# Fitting a helical minibinder to the loops of a cupin

How can two helices hold on to a surface made of loops? On this bacterial cupin domain-containing protein, greasy side chains lie among charges and exposed backbone, so a binder must cover nonpolar patches without stranding polar groups.

Target: MHAENIIDTLKLTASASGKYTNMILDRANNHLIRLSVMTGPFYWHRHPNSDETFMVLEGVMALDLLNTTLELSHGQMYTVPMGTIHRTRPITERSVNITFELADMETMRVDF

Starting binder, 80 residues: DDIYEGYTEEQRKERILLNEIINALHKIFMSVKKLRDKLKKEGGKKNKKIIKILEGIMQILIAMLQYAIEQDIEIIKNKN

The predicted pose of the binder on its target:
């Protein structure tokens, strides 16, 4: 791996602004690795064709399910199974997470 | 847009309808849950009977959502 391909999430998130920043960090086989910086809630949705694994890098993120809420702090991971209706929001002023998902993951908004 | 690209016309129509059903059920679920949560906060013991009814409705709505979502997943599995 070339040194220019090293991904520094601390540097990438240091100047993030707005309610939500999402970017593709890398691809591994048929999966994407994404980075999200959240300062407000994301909408309710489901992914009918892909699991979605969350790993929190900074702050505390709430992962809302229909009948419970999971709180993930830095270093914690959780895999949302395909089809599961969920949303994410920061509990702290902001939260930073990565996700691992299929490159062709469908996102279907549930709460319009 | 082309969220339904690559499906047969019949599959596309079915997925559109399933998504409309899922959205409607989710909206109803959230309304029932919001009321249940409000009544629990205001006096759970006083409102115990009504809270149990709302929780029963929530259970039924979750089951309906799960069934509809599984049907959509099945269509996706059979895309090819």

Every structure and effect described here is predicted by computation, not measured. Each candidate is compared with the parent, the best design so far. Mutated residues belong to the binder, and the partners they touch belong to the target.

## 1. Y7N/I22Y/H26L/I69E

Tyr7 hydrogen-bonds to Glu106, Ile22 rests on Arg46, His26 on Trp44, Ile85 and Val110, and Ile69 on Arg46, Gly83 and Ile85. What happens when all four change?

The modelled interface deteriorates sharply. Tyr22 keeps Arg46, but Asn7 loses contact, Leu26 leaves Trp44 and Glu69 retains only Gly83. The binder's Asp72 also loses its salt bridge to Arg46. A charge beside nonpolar Ile85 may contribute.

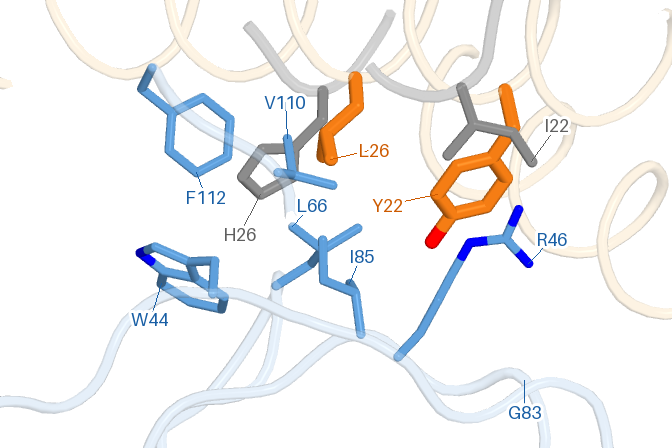
H26L/I22Y near Trp44, Arg46 and Ile85, with old side chains gray, new ones orange and target residues blue. Each close-up shows one of several predicted models, with close polar atoms joined by dashes; the text follows the consensus of the predictions, so the two can differ.

## 2. Y4V/Y7R/R15N/I22W

Loop residues Tyr4 and Tyr7 touch Met108 and Glu106. In the first helix, Arg15 pairs with Glu106 and Ile22 meets Arg46. How does this combination fare?

The modelled interface deteriorates severely, and no reliable pose emerges. Removing both original partners of Glu106 is one possible cause.

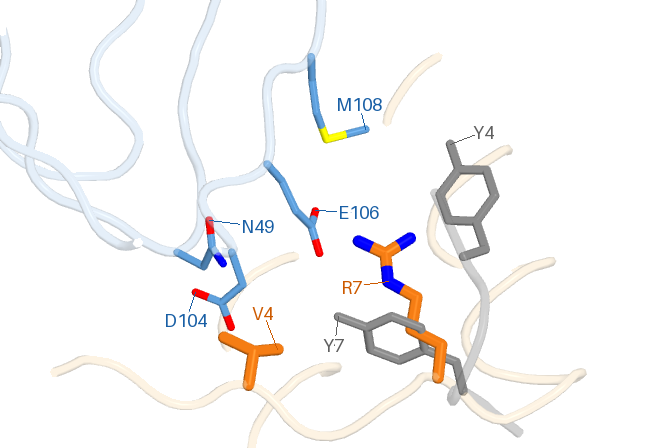
Y7R/Y4V overlaid on the parent's pose, near target Glu106 and Met108.

## 3. I3V/N19Q/F29N/D72I

Ile3 grazes Glu106 and Met108, Asn19 and Asp72 make polar contacts with Arg46, and Phe29 lies against Leu66. What follows from replacing them?

The pose shifts and the modelled interface deteriorates greatly. Gln19 and Asn29 hydrogen-bond to the backbone of Asp111 and Leu66 respectively, while Val3 and Ile72 find no steady partner. Arg46 plausibly misses its counter-charge.

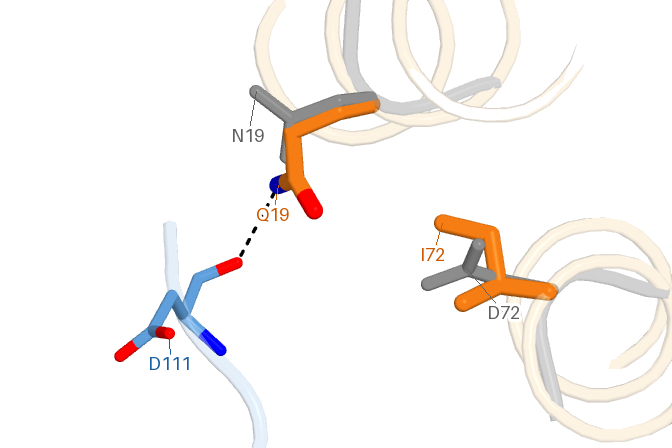
N19Q/D72I near target Asp111, with the old binder overlaid on the new pose.

## 4. K33R/I76V

Lys33 brushes Leu66, and Ile76, in the second helix, sits against Pro48 and Asn49. Do two conservative mutations matter?

The modelled interface improves, and this candidate becomes the parent. Arg33 hydrogen-bonds to the backbone of target Leu65 and Leu66, and Val76 keeps both neighbours. Arginine's multiple donors probably suit exposed carbonyls, though neither mutation is tested alone.

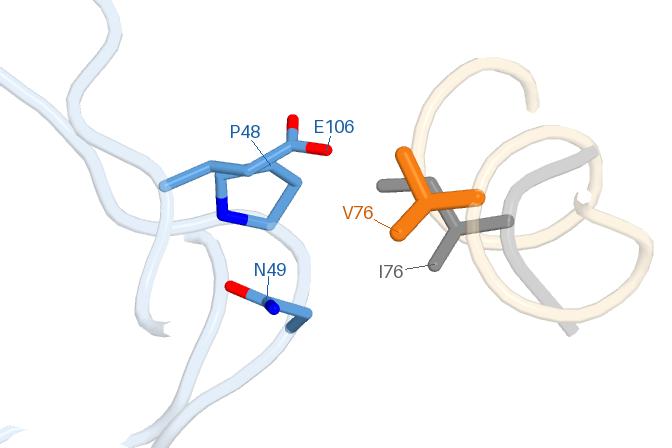
I76V beside target Pro48 and Asn49.

## 5. N23R/F29N

Asn23 skims Arg109, Val110 and Phe112, while Phe29 covers Leu66. What does lengthening one and shortening the other do?

The modelled interface is essentially unchanged, so the parent stays. Arg23 reaches Val110 and Asn29 bonds to Leu66's backbone, which the binder's Arg33 releases. Gains and losses may cancel.

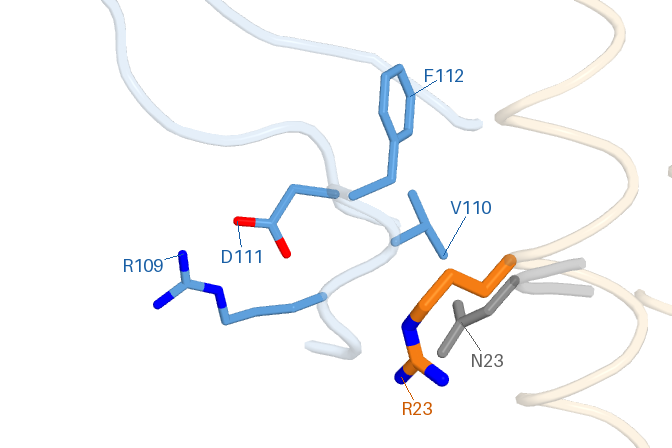
N23R near target Val110 and Phe112.

## 6. Y4M/R33Y

Tyr4 now only grazes Met108, and Arg33 holds the backbone of target Leu65 and Leu66. What changes with methionine and tyrosine?

The modelled interface plainly deteriorates. Met4 has no steady partner and Tyr33 merely brushes Leu66, suggesting that a ring substitutes poorly for a flexible hydrogen-bond donor.

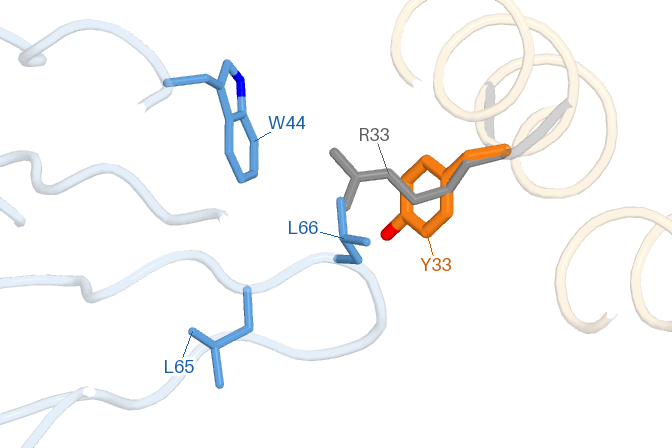
R33Y near target Leu65 and Leu66.

## 7. Y7R/L65F

Tyr7 bonds to Glu106, and the binder's Leu65 leans on Ile85. How do a cation and an aromatic ring perform?

The modelled interface deteriorates markedly. Arg7 makes no lasting contact despite the nearby acid. Phe65 touches Leu66 and Ile85, and its rigid bulk may fit awkwardly there.

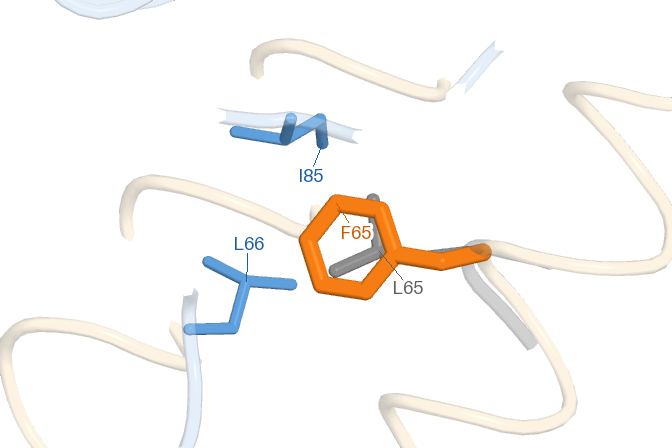
L65F beside target Leu66 and Ile85.

## 8. Y4H/H26Q

Tyr4 lies loosely by Met108, while His26 spans Trp44, Ile85 and Val110. What is the effect of these polar replacements?

The modelled interface deteriorates steeply. His4 has no stable contact, and Gln26 touches only Val110 and Phe112. Like leucine earlier, glutamine abandons Trp44, hinting that histidine's flat ring matters.

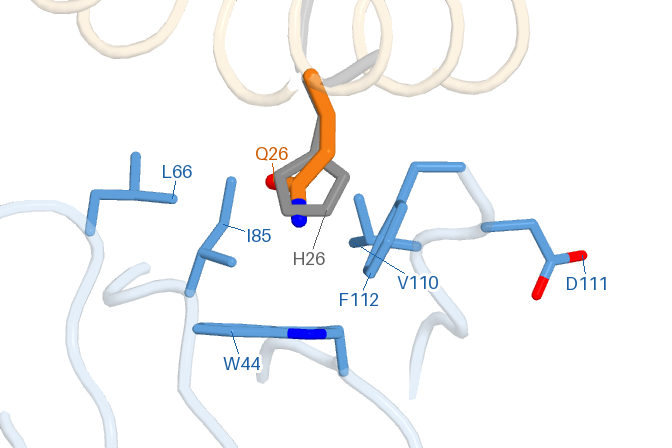
H26Q among target Trp44, Ile85, Val110 and Phe112.

## 9. L65K/I69V

The binder's Leu65 and Ile69 share Ile85, and Ile69 also meets Arg46 and Gly83. How does this pair respond?

The modelled interface deteriorates by a wide margin. Lys65 rests on Leu66, and Val69 keeps only Gly83. Likely costs are a charge against a greasy residue and valine's shorter reach.

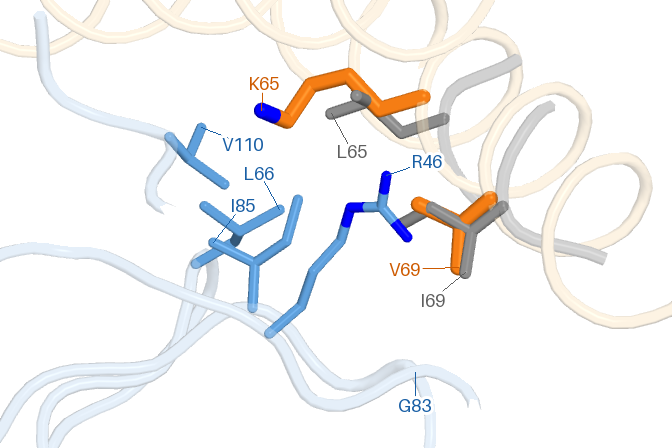
I69V/L65K near target Arg46, Leu66, Gly83 and Ile85.

## 10. F29N/I62V/D72N/I73V

Phe29 contacts Leu66, Ile62 skims Leu66 and Asn67, Asp72 pairs with Arg46, and Ile73 touches Pro48 and Met82. What results from changing all four?

No dependable pose is found, and the modelled interface deteriorates drastically. F29N appeared in candidate 5 without net harm, so suspicion falls on the second helix's lost charge and trimmed side chains.

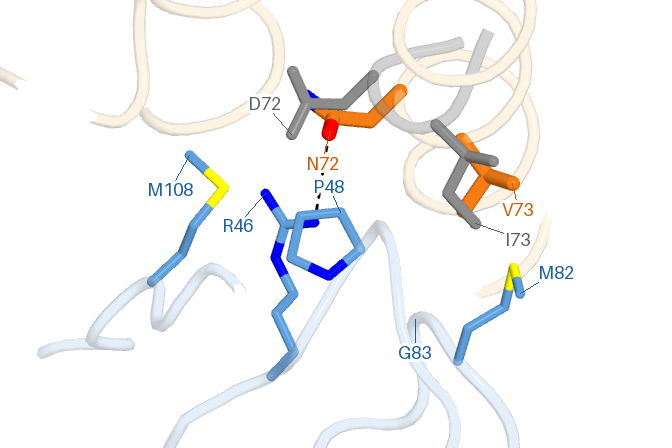
I73V/D72N near target Arg46, Pro48 and Met82.

## 11. N19K/K27Q/I69T/V76L

Asn19 bonds to Arg46, Lys27 grazes Phe112, Ile69 meets Arg46, Gly83 and Ile85, and Val76 touches Pro48 and Asn49. Where do these mutations lead?

The modelled interface deteriorates heavily. Gln27 and Leu76 preserve their contacts, but Lys19 trades Arg46 for Met108 and Thr69 only skims its partners. Threonine is probably too small and polar here.

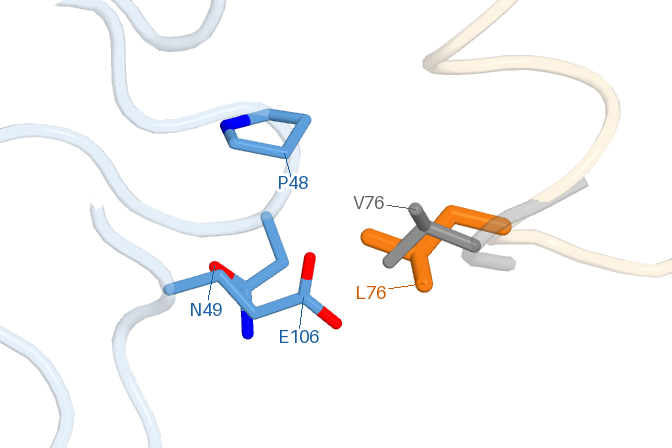
V76L beside target Pro48 and Asn49.

## 12. I22S/N23D/F29L/L65F

Ile22 lightly touches Arg46 and Ile85, and Asn23 skims Arg109, Val110 and Phe112. Phe29 and the binder's Leu65 cover Leu66 and Ile85 respectively. How does this set fare?

The modelled interface deteriorates severely, leaving no trustworthy pose to explain why. Repulsion between Asp23 and target Asp111 is conceivable.

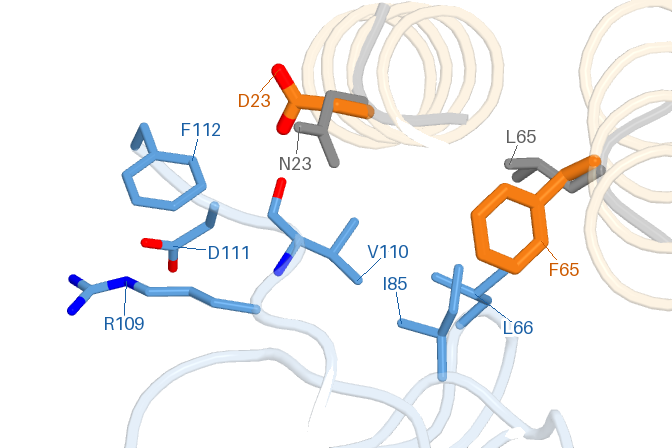
L65F/N23D overlaid on the parent's pose, near target Leu66, Ile85 and Asp111.

## 13. Y7F/N23R/R33K/E70Q

Tyr7 bonds to Glu106 and Arg33 to the backbone around Leu66. Asn23 skims the target's tail, and Glu70 has no steady partner. What is the net effect?

The modelled interface holds level, and the parent stays. Phe7 and Lys33 lose their hydrogen bonds, and Gln70 remains free. Arg23 lies across Val110 and Phe112 and bonds to Asp111's backbone, perhaps compensating.

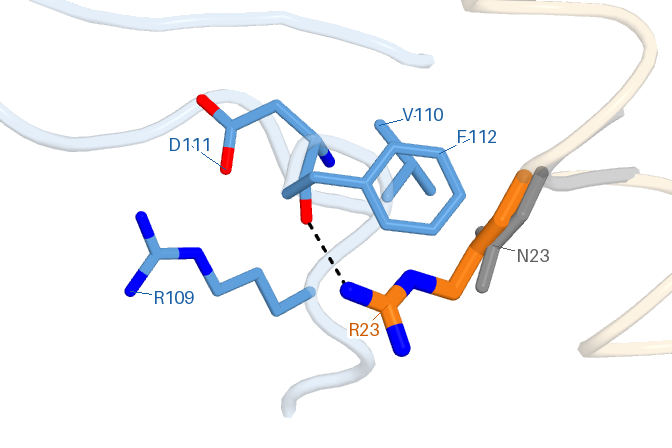
N23R near target Val110, Asp111 and Phe112.

## 14. R15S/K27R/F29M/R33K

Arg15 pairs with Glu106, Lys27 grazes Phe112, and Phe29 and Arg33 engage Leu66. What comes of replacing them?

The modelled interface deteriorates greatly. Arg27 settles on Phe112, but Met29 and Lys33 only brush Leu66, and Ser15 loses the salt bridge. The binder's Lys79 takes over Glu106, apparently without making up for these losses.

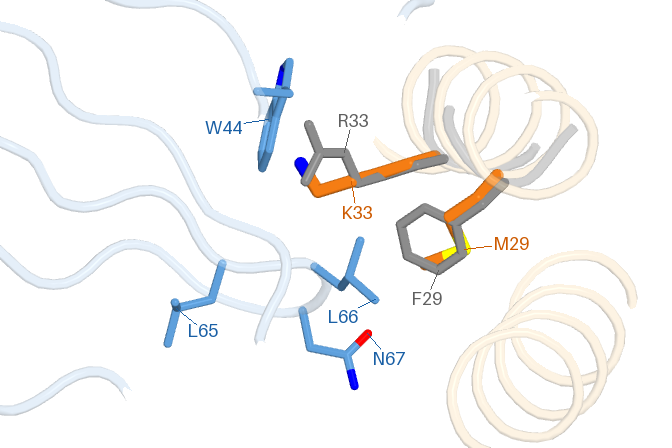
R33K/F29M near target Leu65 and Leu66.

## 15. N19L/K79R

Asn19 bonds to Arg46, and Lys79, in the terminal loop, just reaches Glu106. What do leucine and arginine bring?

The modelled interface deteriorates sharply, although Arg79 forms salt bridges with Asp104 and Glu106. Leu19 rests on Met108 and cannot bond to Arg46, so this spot may prefer a small polar residue.

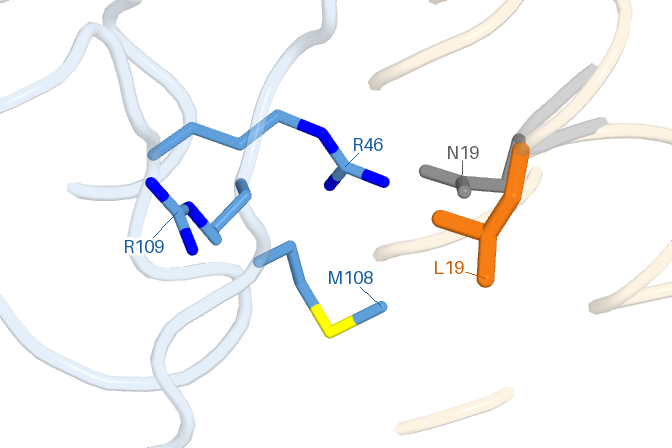
N19L near target Arg46 and Met108.

## 16. L17A/N23R/L65M/E70Q

Leu17 and Glu70 lack steady partners, Asn23 skims the target's tail, and the binder's Leu65 touches Ile85. How do these mutations combine?

The modelled interface improves, making this the new parent. Arg23 again engages Val110, Phe112 and Asp111's backbone, while Ala17 and Gln70 stay free. Met65 moves to Leu66, joined by the binder's Ile62. Flexible, uncharged methionine may fit better than phenylalanine or lysine, but no mutation is isolated.

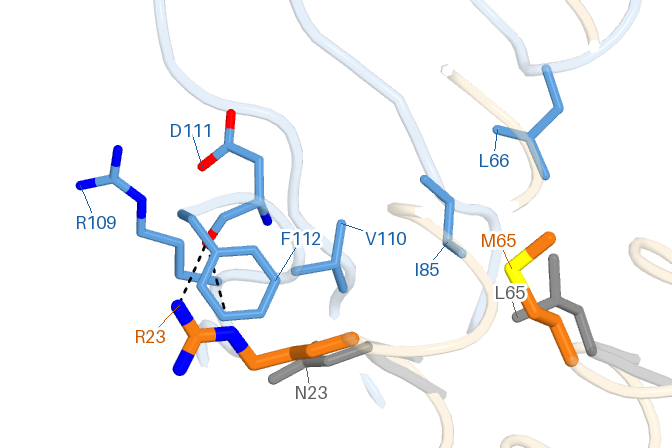
N23R/L65M near target Leu66, Val110, Asp111 and Phe112.

## 17. Y7R/F29I/I69D/I73Y

Tyr7 bonds to Glu106, Phe29 covers Leu66, Ile69 meets Arg46, Gly83 and Ile85, and Ile73 touches Pro48 and Met82. What happens with two charges among the replacements?

The modelled interface deteriorates markedly. Arg7 and Asp69 form salt bridges with Glu106 and Arg46 respectively, and Ile29 keeps Leu66. However, Asp69 leaves Ile85 and Tyr73 leaves Pro48. The new ion pairs probably cannot repay the lost packing.

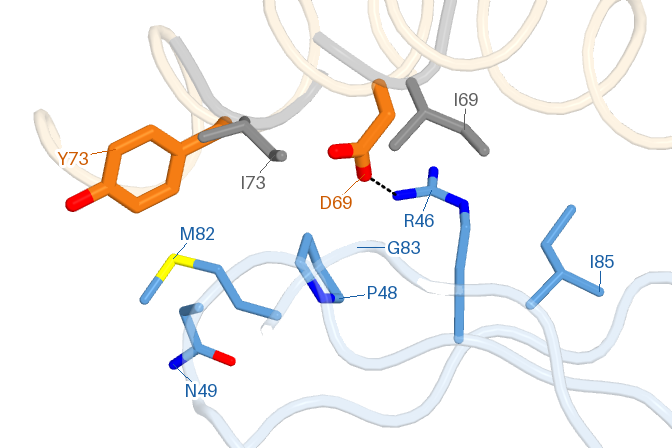
I69D/I73Y near target Arg46, Pro48, Met82 and Ile85.

## What the predictions favor

Candidate 16 is the best overall, carrying L17A/N23R/K33R/L65M/E70Q/I76V. Its modelled interface is confidently predicted and greatly improved over the start.

Final binder: DDIYEGYTEEQRKERIALNEIIRALHKIFMSVRKLRDKLKKEGGKKNKKIIKILEGIMQILIAMMQYAIQQDIEIVKNKN

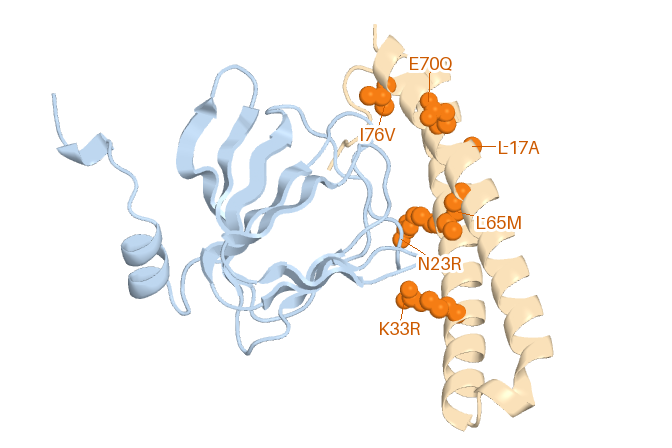
The final complex, target pale blue and binder pale orange, with mutated side chains as orange spheres.

The predictions favor a binder with histidine at 26 against target Trp44 and Val110, and isoleucine at 69 against Arg46, Gly83 and Ile85. Uncharged, greasy side chains suit the neighbouring patches: binder Phe29, Ile62 and Met65 on Leu66, and Ile73 and Val76 on Pro48.

Binder Arg15 and Asp72 supply counter-charges for target Glu106 and Arg46, while arginines at 23 and 33 reach the backbone of Asp111 and Leu66. Asparagine appears preferable at 19, although its bond to Arg46 is absent from the final model.

The predictions argue against shrinking or charging position 69, placing lysine or a ring at 65, and trading packing for extra salt bridges. Because mutations always come in groups, each preference remains an inference.